The starting design is a nanobody (VHH) modelled against the flagellar protein FliO/FliZ from Neptunomonas, which it meets with all three CDR loops and part of its framework.

Target sequence, possibly a single domain: MTWFVLVVIVMAGLGYWNWQKTQDQLQVLRNSSFNITADLKGEPRLVIDSTQRQLALVSPQGYRIIPMSAIVHSEMEFDRGVQIDKNFRIELQLIMSERSAGPVVYENETLARAALEKLHSALR

Starting nanobody: EVKLVESGGGLVQPGGSLRLSCAASGSISILSVMGWYRQTPGKQRDLVADILVNGNPGYGDSVKGRFTISRDNTKNTVYLQMNSLKPEDTAVYYCYGWDGQFNPYWGQGTQVTVSS

The predicted pose of the binder on its target:
Amino acid sequence: MTWFVLVVIVMAGLGYWNWQKTQDQLQVLRNSSFNITADLKGEPRLVIDSTQRQLALVSPQGYRIIPMSAIVHSEMEFDRGVQIDKNFRIELQLIMSERSAGPVVYENETLARAALEKLHSALR
Amino acid sequence: EVKLVESGGGLVQPGGSLRLSCAASGSISILSVMGWYRQTPGKQRDLVADILVNGNPGYGDSVKGRFTISRDNTKNTVYLQMNSLKPEDTAVYYCYGWDGQFNPYWGQGTQVTVSS
């Protein structure tokens, strides 16, 4: 019993610390020349700067700015399950790269699809 | 470590032309995107033009038809030919490069002034 409670407390503390570091990185990004015009959420956090035509992926470790012109294709991906597909995420195919940027993970298909629609609109 | 060195800025009369150059040094690989942004005092930086490694260009709406971007992959250099210049084109022009992995690289900026 006591060990289980300690594990839960430690895991909750690590989760909060991780969330706080993402918020710190978003603040660093806001203090730079990046102008967040849309927040598509996700993990890592996907934010858009339509003015400079760039986007950023924000995580506890830092942020990565990607010019919109470098994105060849964006698509929603998921893991096939026995009866229900899972792990909905957005993948970004970059020019001259075999590996995509992301994944940007969402809680469900509805959220991922809504984010993908906003992303496609910004990339147009 | 990649360094971007800009040249070609200056003063020009309305209707005139100017050519900016930006050479990237220290890059082991070809930059996936190169281009130009500009900034006037009190405003955010705007994309002027960019060009992909395959030569595909993109332009901001205010410069389409007047500016031409090109790149020479053997020299790792991007050029911006600016024609039919207007006073509203007055700004600091920044060279921009992105190698596909890290955050973008920026040049020091070169002043372009269009004035009588």

All structures and binding changes here are computed predictions, not measurements. Numbering is sequential along each chain, with no antibody scheme.

Binder V33, Y96 and W98 gather around target P67, and W98 also reaches target I65, I66, A70 and L94. In CDR2, D50 hydrogen-bonds to the target's helical S69, L52 rests against target S69 and I95, and V53 meets target M96. In CDR3, the G100 and Q101 backbones bond to target R64, while N103 and P104 engage target I65. Framework Y37, Q44 and L47 meet polar target residues Q52, N35 and R53. Each variant is made from the best design so far, its parent.

## G100R

How would you characterise the impact of G100R on the bound state? It is predicted to be strongly destabilised, with no reliable pose. Binder G100 bonds to target R64 through its backbone, so this loop arrangement may depend on glycine's flexibility.

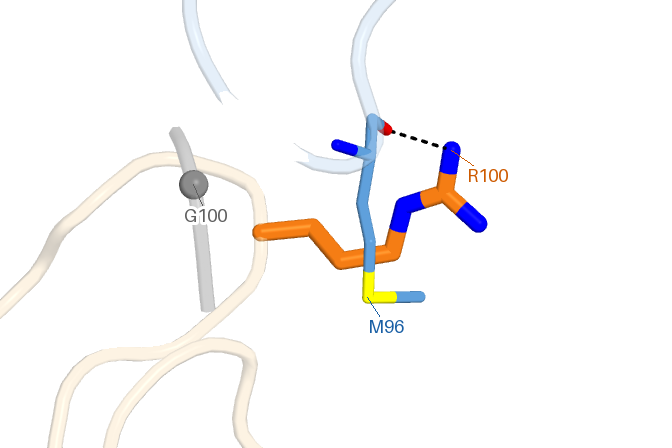
G100R near target M96, with the old side chain gray, the new one orange and target residues blue. Throughout, dashed lines are the polar contacts of just the one model drawn; the text follows the consensus of the predictions, so the two can differ.

## L52H

Does L52H undermine what the parent already does well? Yes, severely, in the prediction. Leucine lies against target S69 and I95, whereas the variant finds no convincing placement. A rigid, more polar ring may fit poorly there.

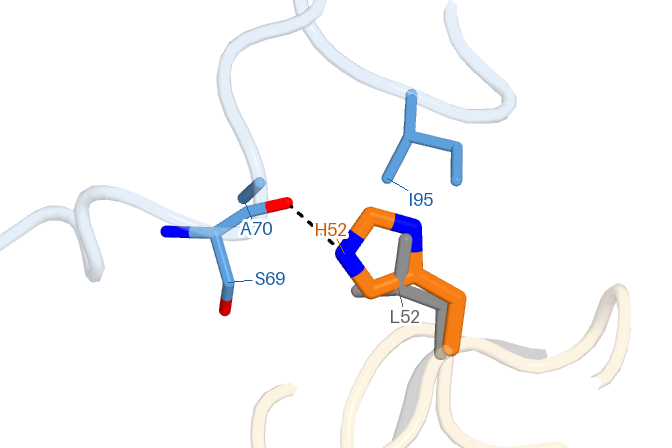
L52H beside target S69, A70 and I95.

## D50G + L52I

What happens to binding with D50G + L52I? It is expected to fall sharply, and the pose becomes uncertain. Glycine cannot supply aspartate's side-chain hydrogen bond to target S69, a plausible cause, though isoleucine also reshapes the surface facing target I95.

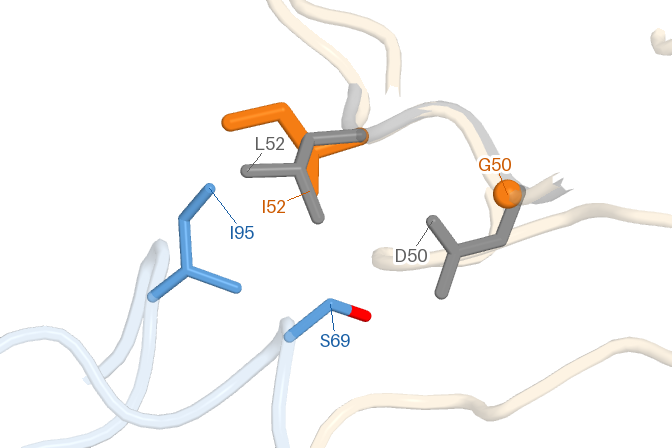
D50G + L52I laid onto the parent's pose, with target S69 and I95.

## D50N + P104I

Should D50N + P104I go into affinity maturation? No; predicted binding is far weaker, with no dependable pose. Asparagine removes the charge facing target S69, and isoleucine removes a loop-stiffening proline beside target I65. Either could be responsible.

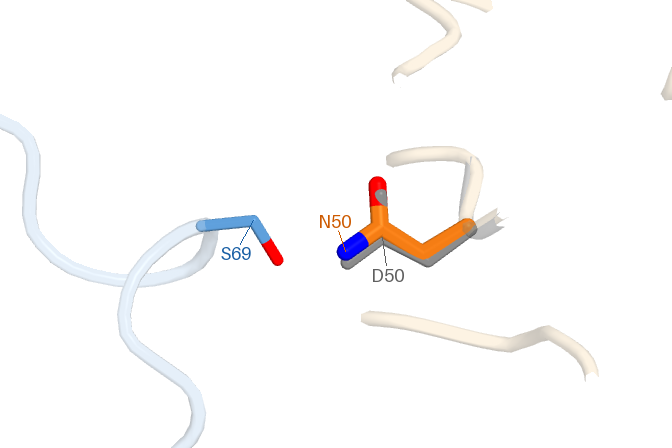
D50N laid onto the parent's pose, with target S69.

## D50F

How does D50F affect the bound state? The modelled complex is greatly destabilised and its arrangement unclear. Phenylalanine cannot keep the hydrogen bond to target S69 and may crowd it.

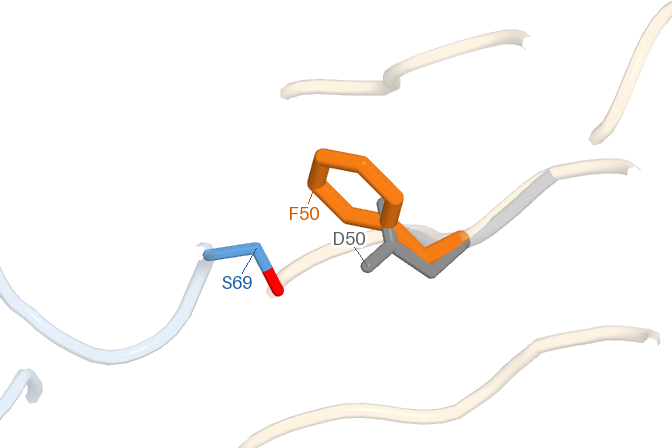
D50F laid onto the parent's pose, with target S69.

## G100R + Q101W

Does G100R + Q101W undermine the parent? Yes, predicted binding suffers badly, and no clear pose emerges. Both original residues bond to target R64 through their backbones, a geometry that bulkier side chains may disturb. Tryptophan does not rescue the arginine.

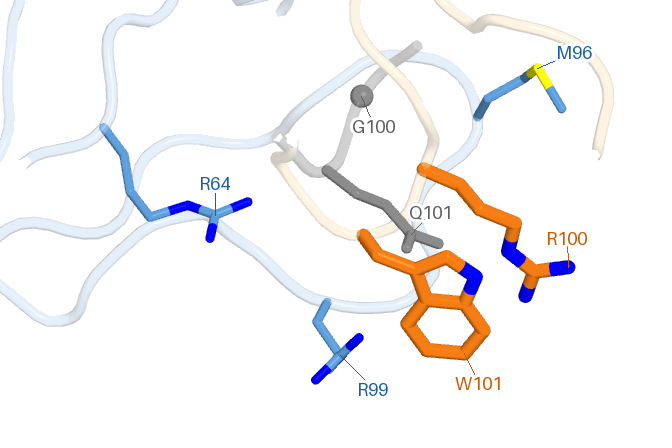
G100R + Q101W with target R64, M96 and R99.

## Y59W

What happens to binding in the Y59W variant? It is predicted to go up, and this becomes the parent. Neither ring at this CDR2 position touches the target consistently. Binder R45 gains a hydrogen bond to target Q52, so the benefit may be indirect.

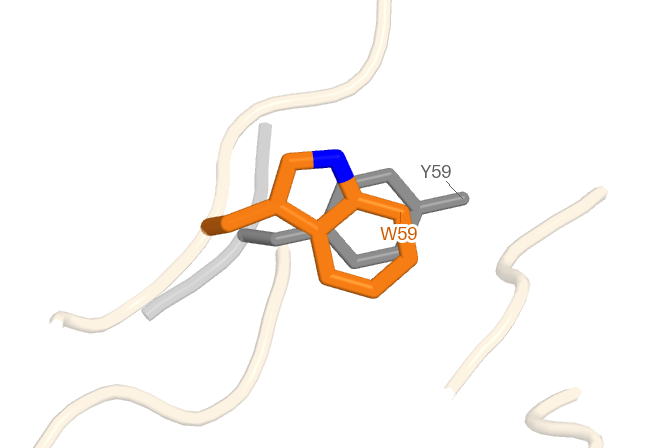
Y59W, with no target residue close enough to draw.

## G100Y

Should G100Y be carried forward? No; computed binding drops steeply, leaving no trustworthy pose. Like arginine, tyrosine may hinder the loop shape that lets the G100 backbone bond to target R64.

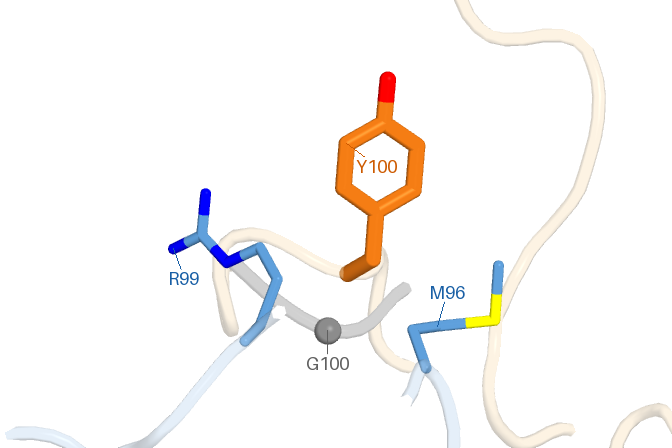
G100Y with target M96 and R99.

## D50L + P104N

What does D50L + P104N do to the bound state? It is predicted to be much less stable, with no settled placement. Leucine cannot hydrogen-bond to target S69 as aspartate does, and polar asparagine replaces the proline against target I65. Their effects cannot be separated.

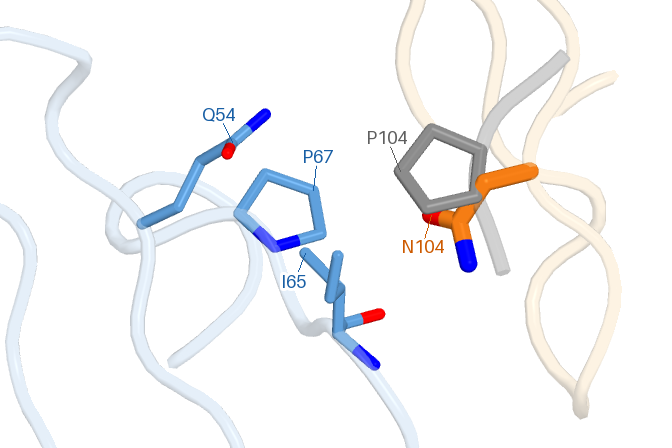
P104N laid onto the parent's pose, with target Q54, I65 and P67.

## Y96V

Does Y96V undermine the parent's hold? No, it builds on it in the prediction and becomes the parent, keeping Y59W. Valine gives up tyrosine's contact with target P67. Binder W98 leaves target I66, A70 and L94, while binder F102 settles against target A70, L94 and I95. The smaller residue probably lets CDR3 rearrange and seat phenylalanine on this hydrophobic patch.

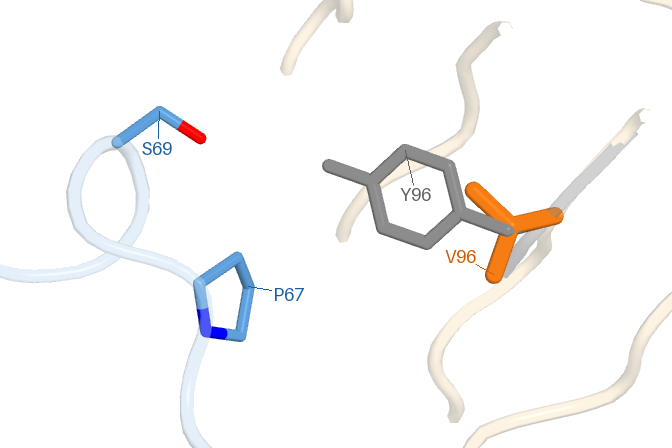
Y96V with target P67 and S69.

## S32N + V33E

What happens to binding with S32N + V33E? It is expected to go far down, with no credible pose. In the parent, S32 meets target M96 and V33 grazes target P67, S69 and A70. A charge beside this largely nonpolar surface may be costly, though asparagine could contribute.

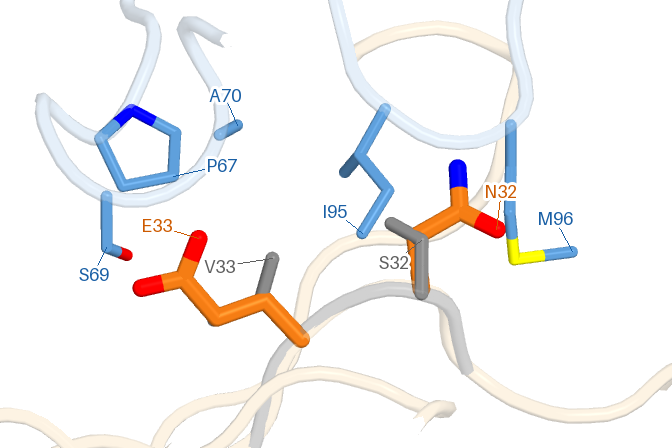
S32N + V33E laid onto the parent's pose, with target P67, S69, A70, I95 and M96.

## L52V + G100R

Should L52V + G100R go into affinity maturation? Yes; it boosts predicted binding, and both replacements join the parent. Valine keeps leucine's contact with target S69 but loses I95. Arginine lies against target M96, a contact suited to its long aliphatic stem. By now G100 has no steady target contact to lose, which may explain why arginine is tolerated here, unlike earlier. Neither replacement can be credited alone.

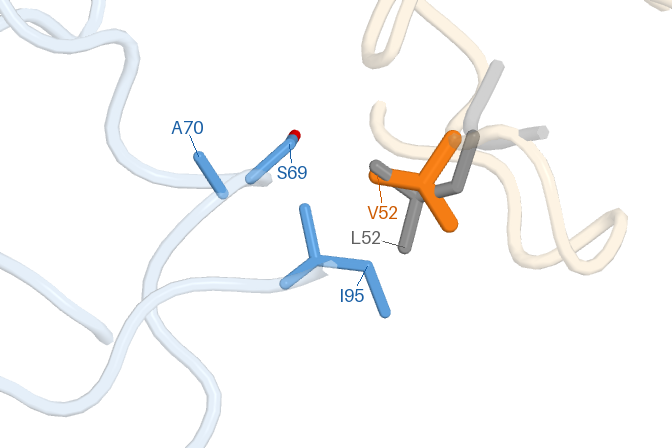
L52V with target S69, A70 and I95.

## V53I + W98N

How would you characterise the impact of V53I + W98N? The computed complex is heavily destabilised and its pose unresolved. Binder V53 touches target M96, and W98 covers target I65 and P67. Losing that broad ring seems the likelier cause, but is not tested alone.

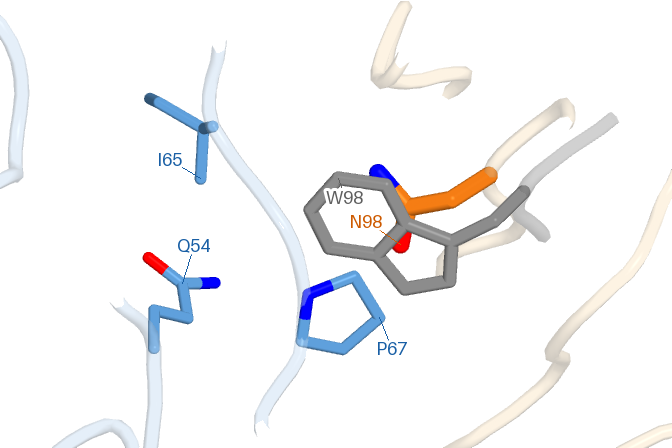
W98N laid onto the parent's pose, with target Q54, I65 and P67.

## S32R + F102P

Does S32R + F102P undermine the parent? Yes, greatly, according to the prediction, which yields no firm pose. Proline removes the aromatic ring from target A70, L94 and I95, while arginine adds bulk and charge where serine touches I95. Both could disrupt this patch.

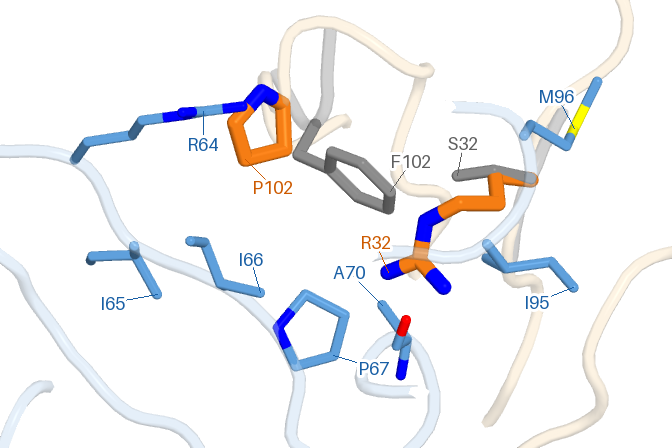
S32R + F102P laid onto the parent's pose, with target residues including P67, A70, I95 and M96.

## V33D

What happens to binding in the V33D variant? It is predicted to plunge, with no reliable placement. Valine sits against target P67 and A70, whose nonpolar side chains probably cannot compensate a carboxylate for losing its water.

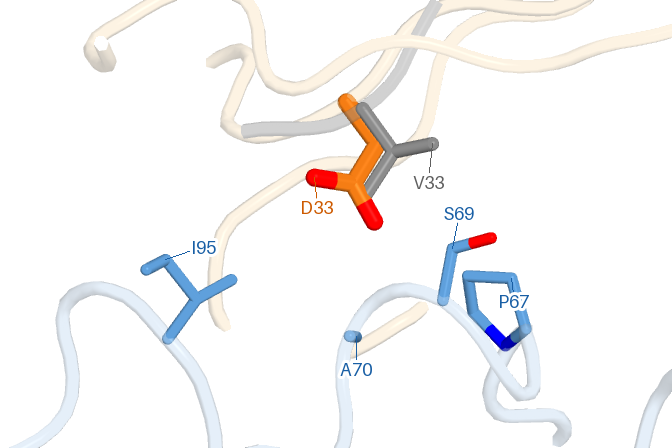
V33D laid onto the parent's pose, with target P67, S69, A70 and I95.

## V52I

Should V52I be carried forward? It is optional; predicted binding is about the same, and the parent stays. Isoleucine keeps the contact with target S69 and adds I95, but binder V33 loses target A70, perhaps an even trade.

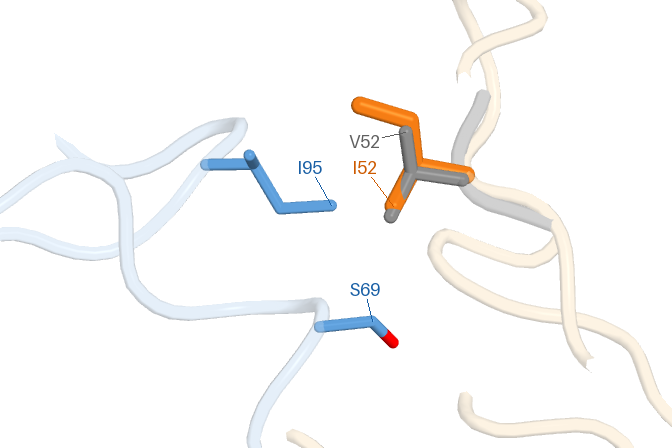
V52I with target S69 and I95.

## G58H

How does G58H affect the bound state? Its modelled stability is essentially unaltered, so glycine stays. Histidine reaches target S69 where glycine has no steady contact, while binder V33 again loses target A70. An added contact need not bring a net gain.

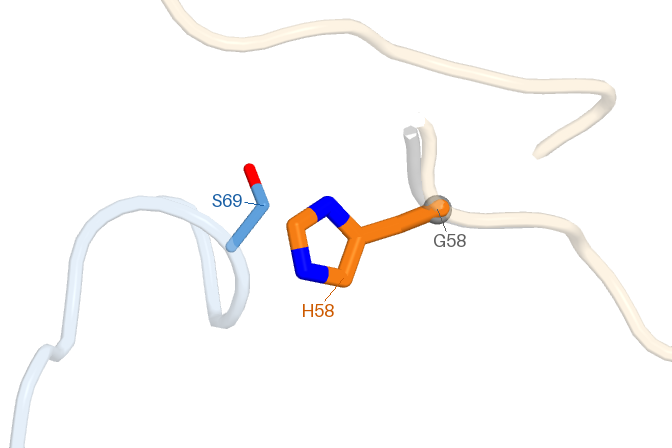
G58H with target S69.

## V52Y

Does V52Y undermine what the parent does well? Yes, expected binding is far poorer and the pose doubtful. Valine fits against target S69. Together with the histidine result, this suggests that the space suits aliphatic side chains better than rings.

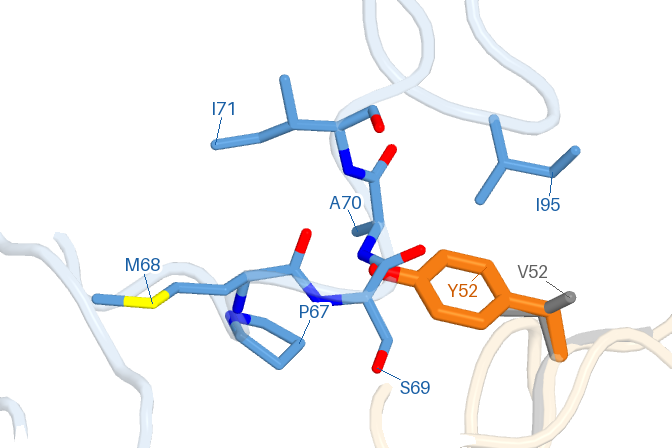
V52Y laid onto the parent's pose, with target residues including S69, A70 and I95.

## D50Q + F102I

What happens to binding with D50Q + F102I? It is predicted to go down sharply. Glutamine keeps the hydrogen bond to target S69 and rests against it, but isoleucine touches target I66 in place of A70, L94 and I95. Binder V33 also loses target P67, and binder D46 loses target T51. Uncovering the hydrophobic patch is a plausible cause, though aspartate's charge may matter too.

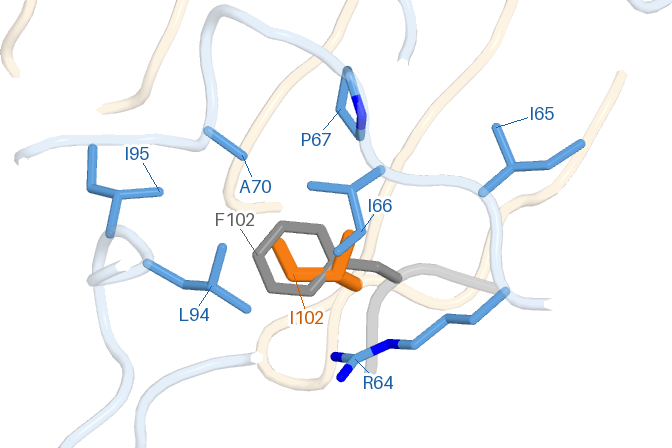
F102I with target residues including I66, A70, L94 and I95.

## What this target wants

The best design carries L52V + Y59W + Y96V + G100R. It is predicted to bind far better than the start, with a confidently modelled interface.

Its sequence: EVKLVESGGGLVQPGGSLRLSCAASGSISILSVMGWYRQTPGKQRDLVADIVVNGNPGWGDSVKGRFTISRDNTKNTVYLQMNSLKPEDTAVYYCVGWDRQFNPYWGQGTQVTVSS

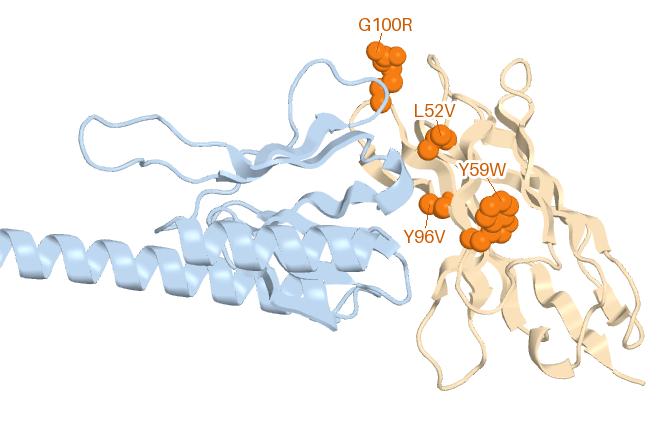
The final complex, with the target pale blue, the binder pale orange and side chains that differ from the start as orange spheres.

The predictions favor nonpolar cover for the target's hydrophobic surface: binder F102 on target A70, L94 and I95, binder W98 on target I65 and P67, and binder V33 on target P67 and A70. Binder I30, V53 and R100 surround target M96. Facing target S69, they favor aspartate at binder position 50 and valine or isoleucine at 52. Framework Y37 and Q44 to L47 add hydrogen bonds and packing around target N35 and T51 to Q54. Binder W59 and the small V96 appear to help indirectly.

The predictions argue against acidic residues at binder position 33 and rings at 50 or 52. Replacing binder W98 or F102 also looks risky, although both are changed only alongside other replacements. Position 100 appears to depend on context: bulk is disfavored while its backbone bonds to target R64, but arginine is accommodated in a design that no longer uses that bond.